Mutating a minibinder against uracil-DNA glycosylase

The surface this minibinder covered on uracil-DNA glycosylase had a hydrophobic floor built from strands and helices, an acidic helix and an adjoining loop along one side, and a strand available for backbone pairing. All structures and binding outcomes here were computed from models of the complex, and none was measured.

The target sequence: MTTWADIFGQEKQQPYFQQIMKFVESERAAGKTIYPPSQDVFNAFNLTELAKVKVVILGQDPYHGPNQAHGLCFSVLPGVKTPPSLVNIYKELATDISGFTIPQHGFLQSWAEQGVLLLNTVLTVEQAQAHSHAKIGWERFTDSVIQQLSEHCNGLIFCCGVATHSEKAR

The starting binder, 76 residues long: MTLVPFRFKKYIIIFPGTKKEAEKLVKEKPKLYEEVKEKIKENGEDVNEENISYQLMIKMIRKILKKVLGVEDLNQ

Structure prediction before any mutation:
């Protein structure tokens, strides 16, 4: 059975991936606040086993405010105000799905545990600096993940999100 | 960003795409396009490619989640 460890093992050996991790580690060591916390960077993969992925929802990069990002696109930690994009998703679900109750939180861990891979294409960001890590190589990694999913899994559904990090003024 | 549905077997796959791919979606799904335009107007926003792409993303996430997860799963 192919696992995330099989996919990550290939990418982890690549110089570009090692350069990403060294850059992020050096930025944290220099005192910069990088989101999500290091233990959460790959949280989407930890919460959704490869064999259980039913749908992939794609975001761009993590929320860049304190206490928001925890490694799942669209999702914020408990106690944080639900971002506008997720509010809009909840409203849309409520219009069409009988019995759906809009949550009082934006914490989507239960969706991930049920087979929704909530994957940002860029996995880190500097506090208050939207897209600051967009060009350090994350998209090469996540493109490889998406390609391997499309080659090895039947019946997957991919859905692209647009604005997980730009919850301002919308 | 333009959302482009891609049919894979019995499921719809949506990912970022080109303007040409977005135009194909609009041509194949005119009822969906009109629903999206109406929603943008209800929100008091301009009808443009960015706002269309955003509302398409919202509607497609709902459609996919309804198909893949039941109400009981969504309410967890």

At the start, the binder's second helix laid I58, I61, I64 and L65 against target residues including V55, I57, I89, L93 and W111. Binder K59, R62 and K66 formed salt bridges with the target's acidic pair, E92 and D96, while the third helix met the target loop from I97 to T101. Each design was made from the best one so far, called the template, and every mutation was in the binder.

1. Y54→D + L74→A scored far below the starting template. In the second helix, Y54 had rested on target S85 and hydrogen-bonded to target N88. In the third, L74 had nestled against target I97, F100 and W111. The mutant could not be placed reliably on the target. Both mutations removed packing surface, and the aspartate added negative charge near an acidic helix, but either could have caused the drop.

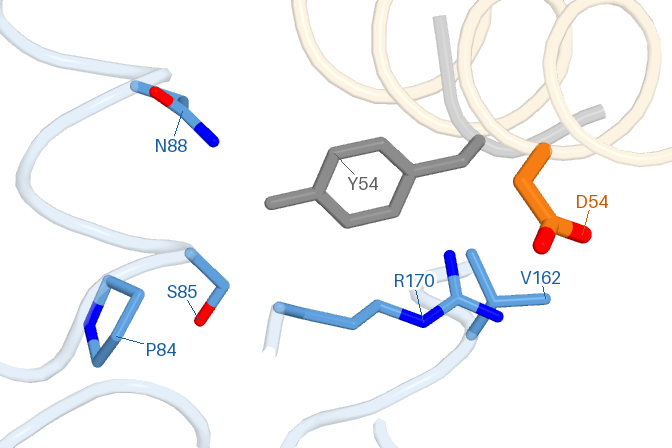
Y54→D laid onto the earlier pose near target P84, S85 and N88, with the old side chain gray, the new one orange and target residues blue. Here and below, any dashes link polar atoms that lie close in one sampled model; only those that persist from model to model count as bonds in the text.

2. I13→L was predicted to be neutral, so the template stayed. This second-strand isoleucine had only grazed target F158, and the leucine similarly grazed target C159 and C160. The pose shifted, bringing binder I12 against target A163, but exchanging similar side chains at such a light contact apparently mattered little.

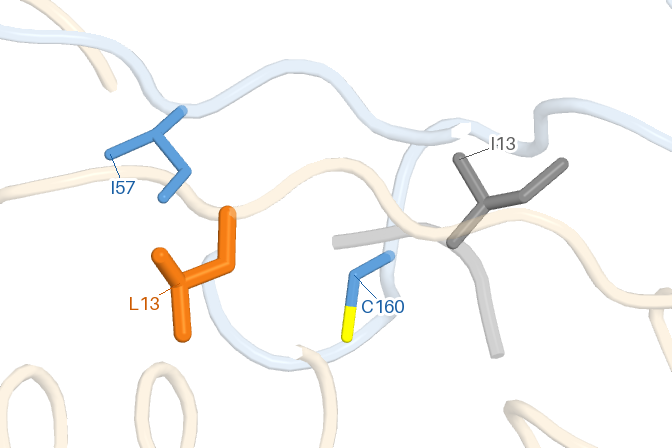
I13→L near target I57 and C160, with the old binder laid onto the new pose.

3. With K66→A, the modelled interaction got much weaker. K66, late in the second helix, had lain against target D96 and I97 and formed a salt bridge with the aspartate. Alanine offered neither the charge nor the long aliphatic stem, which plausibly explains why no dependable binding mode emerged.

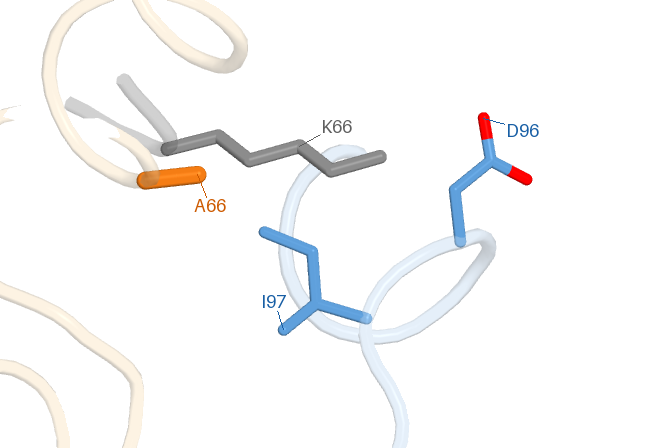
K66→A beside target D96 and I97.

4. Y11→M + E50→N scored level with the template and was not kept. Loop residue Y11 had made no consistent target contact, and methionine only brushed target L58 in a shifted pose. In the second helix, E50 had just reached target R170, while asparagine found no steady partner. Neither position had much to lose.

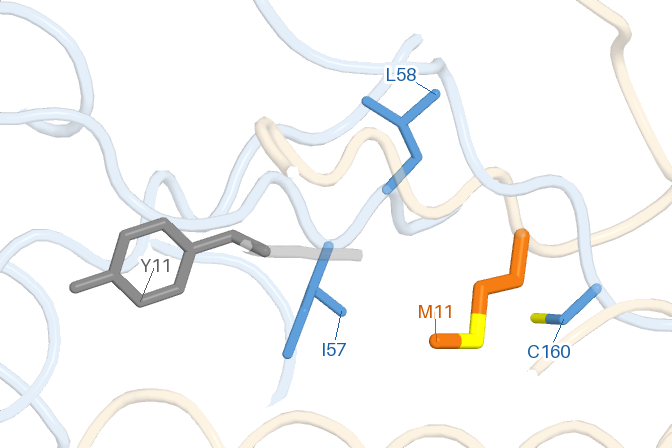
Y11→M near target I57, L58 and C160, with the old binder laid onto the new pose.

5. K9→E + L74→K was predicted to be strongly deleterious. Loop residue K9 had no regular partner on the target, whereas L74 had sat among target I97, F100 and W111. The mutant's placement was uncertain. Putting a charge into that hydrophobic patch seemed the likelier cause, although the charge reversal at binder position 9 was not tested separately.

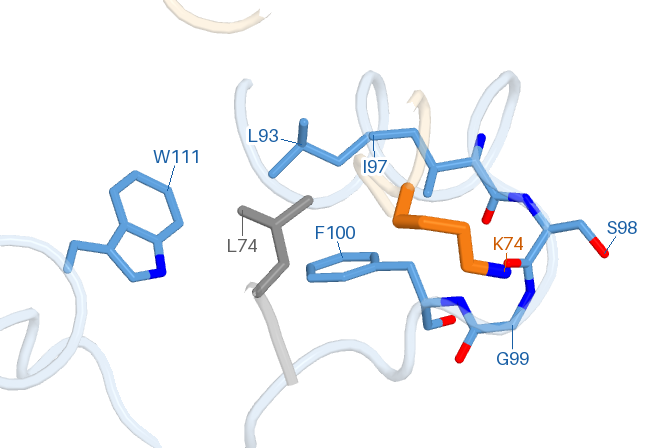
L74→K laid onto the earlier pose, among target L93, I97, F100 and W111.

6. L69→F scored above the template and replaced it. In the loop between the second and third helices, leucine had contacted target V116 alone. Phenylalanine kept that contact and also reached target K54 and Q114, suggesting that the larger ring covered surface the leucine had left open. The gain came despite a pose shift in which binder D73 stopped packing against target Q114, and binder L74 drew away from target I97 and W111.

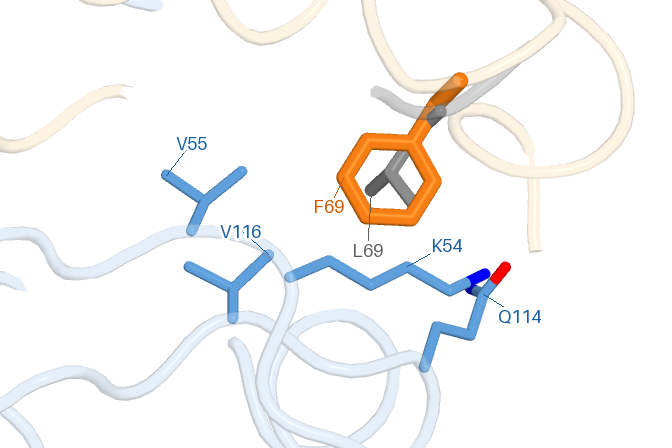
L69→F with target K54, V55, Q114 and V116.

7. R62→H, made on the template now carrying F69, greatly weakened the modelled interaction. From the second helix, arginine had lain along target E92, L93 and D96 and formed salt bridges with both acids. Histidine is shorter and mostly uncharged at neutral pH, so it probably could not replace those bridges. The prediction did not settle on a credible complex.

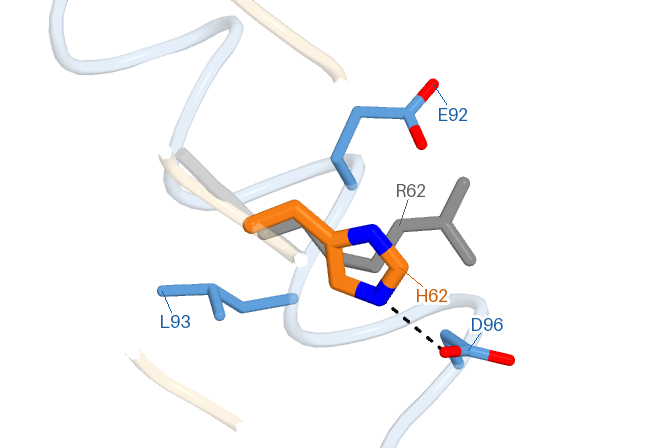
R62→H facing target E92, L93 and D96.

8. L74→F scored far below the template. By then L74 leaned only on target F100, yet phenylalanine left the binder without a trustworthy pose. This single mutation showed that hydrophobicity alone was not enough. A need for leucine's size and shape would also fit the earlier alanine and lysine designs, though each of those carried a second mutation.

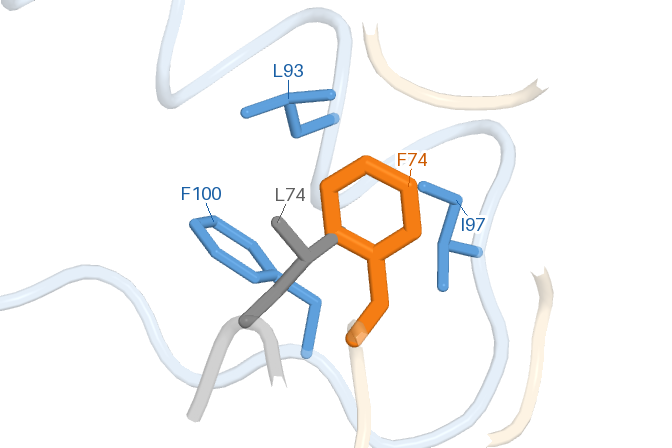
L74→F next to target L93, I97 and F100.

9. For L65→V, the predicted effect was strongly deleterious. Like leucine, valine touched target L93 and W111 from the second helix, but the pose moved. Binder F69 lost target K54, while binder R7 gained a salt bridge with target E167 and binder L74 regained target W111. These contacts did not readily explain so large a drop. Valine's shorter reach and lower helix propensity may have contributed.

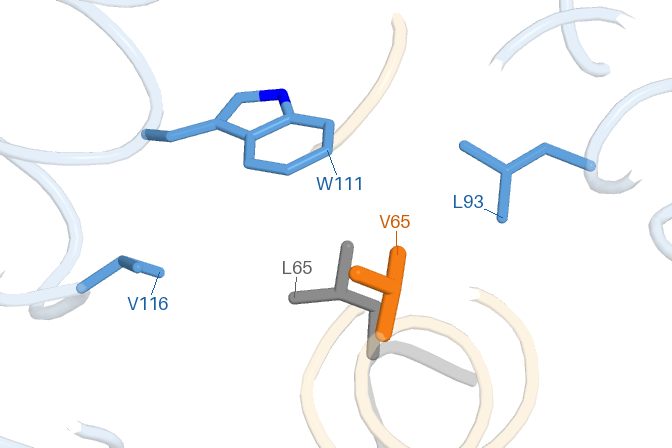
L65→V with target L93, W111 and V116.

10. I14→A + P16→V made the modelled interaction stronger, and both mutations joined F69 in the template. Both lay in the second strand. I14 had skimmed target L156 through C159, and alanine skimmed target F158 through G161. P16 had hardly reached target L156, whereas valine packed against target F158. Valine suits strands and restores the backbone NH that proline lacks, but neither mutation was tested alone, so the credit belonged to the pair.

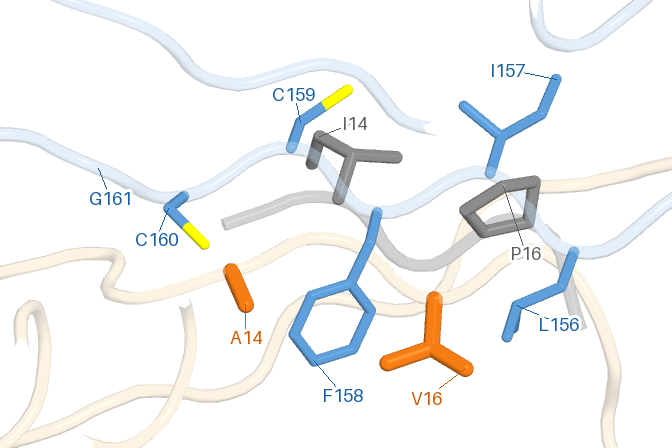
I14→A + P16→V along target L156 through G161, with the old binder laid onto the new pose.

11. V71→Q scored below the new template. The third-helix valine had fitted against target I97, G99 and F100, and glutamine retained only the glycine contact. Elsewhere, binder L74 picked up target W111 and binder M57 lost target F74. A flexible polar side chain was probably a poorer match for the loop's hydrophobic residues.

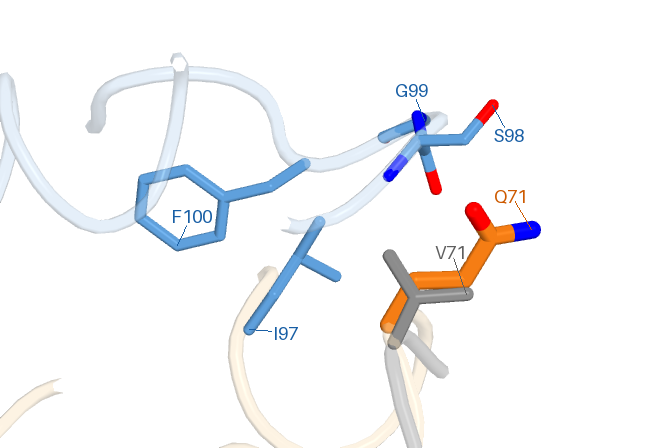
V71→Q beside target I97, S98, G99 and F100.

12. E50→D + I64→T left the modelled interaction essentially unchanged, and neither second-helix mutation was carried forward. Binder position 50 had no lasting target contact with either acid. I64 had touched target V55 and F158, and threonine touched target V55, I157 and C159. Being beta-branched like isoleucine, threonine may have preserved enough shape to offset its polarity.

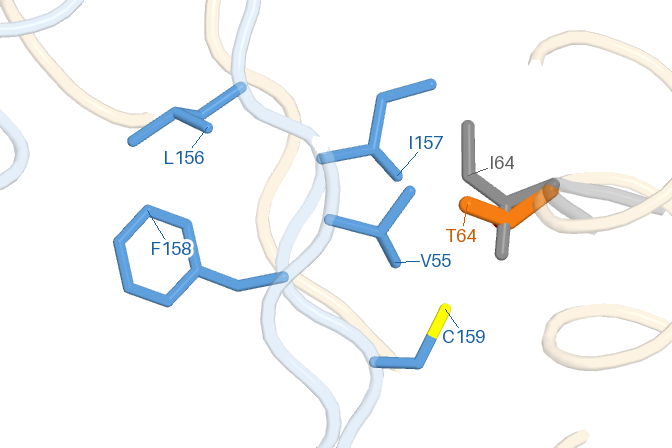
I64→T with target V55 and L156 through C159.

13. R7→P was predicted to be beneficial and entered the template. Neither the template's arginine nor the proline held a steady target contact from this loop. The pose shifted, however: binder M1 gained target S150 and F158, and binder T2 gained target I157, while binder L3 lost target S150 and binder I61 lost target F74. The effect was presumably indirect, perhaps because proline restricted the loop and helped position the first strand.

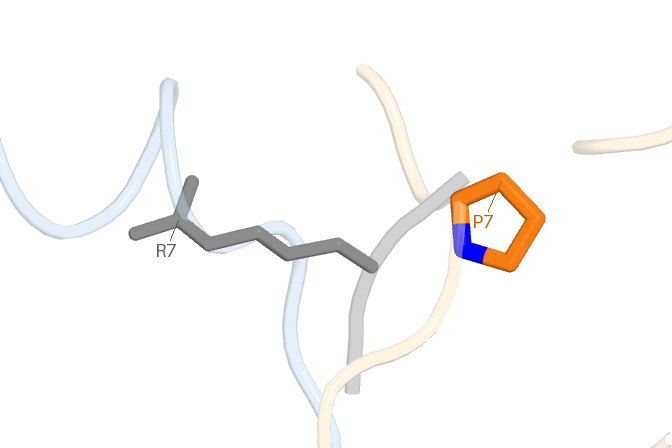
R7→P, with no target residue close enough to be drawn.

14. L3→D + N75→E scored far below that template. First-strand L3 had rested against target F158. Third-helix N75 had touched target F100 and hydrogen-bonded to the backbone of target G99 and T101. No convincing pose remained. Aspartate would suit an aromatic neighbour poorly, and glutamate lacks asparagine's side-chain hydrogen-bond donor, so either or both could have been responsible.

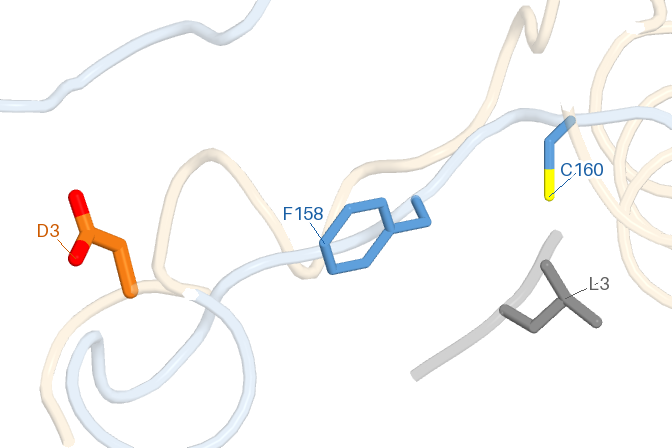
L3→D laid onto the earlier pose, near target F158 and C160.

15. V4→I scored about the same as the template and was not adopted. Both residues made backbone hydrogen bonds from the first strand to target F158 and C160. Isoleucine added packing against target I157 and C159 without a predicted benefit, suggesting that backbone pairing mattered more here than extra bulk.

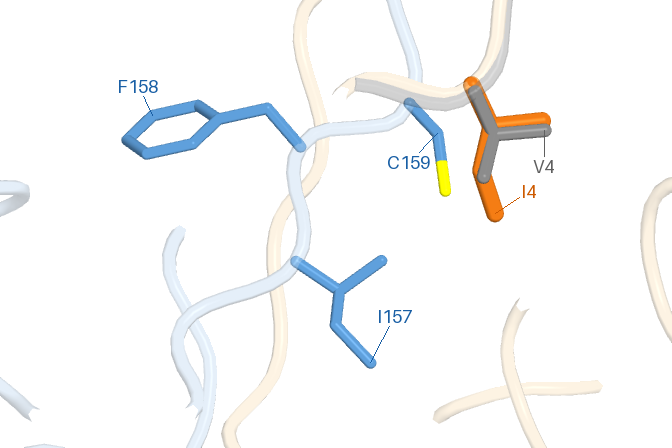
V4→I alongside target I157, F158 and C159.

The best overall was design 13, which carried R7→P + I14→A + P16→V + L69→F. It scored far above the starting binder, and its interface was predicted with confidence.

Its sequence: MTLVPFPFKKYIIAFVGTKKEAEKLVKEKPKLYEEVKEKIKENGEDVNEENISYQLMIKMIRKILKKVFGVEDLNQ

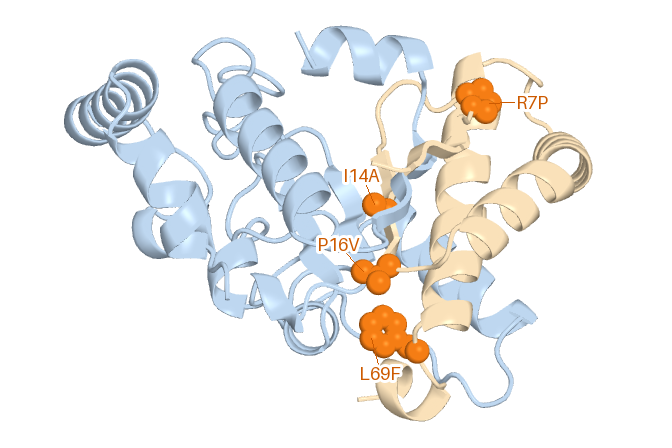
The whole final complex, with the target pale blue, the binder pale orange and the side chains that differ from the start as orange spheres.

Taken together, the predictions favored long, positive side chains at binder positions 62 and 66, facing the target's E92 and D96 patch. They also favored closely fitted hydrophobic residues: leucine at 65 against target L93 and W111, phenylalanine at 69 against target K54, Q114 and V116, and valine at 71 and leucine at 74 by target F100. Binder I58, K59 and I61 also held the interface but were never mutated. Binder L3, Y54 and N75 looked worth preserving, though each was changed only as part of a pair.

In the final model, the binder's first two strands paired backbone to backbone with the target around V56 and F158. There the predictions favored alanine at binder position 14 together with valine at 16, plus proline at 7 in the connecting loop. Binder positions 4, 11, 13, 50 and 64 tolerated the mutations tried. The changes to avoid, by these predictions, were removing the basic side chains at binder positions 62 or 66, shortening 65, making 71 polar, and departing from leucine at 74.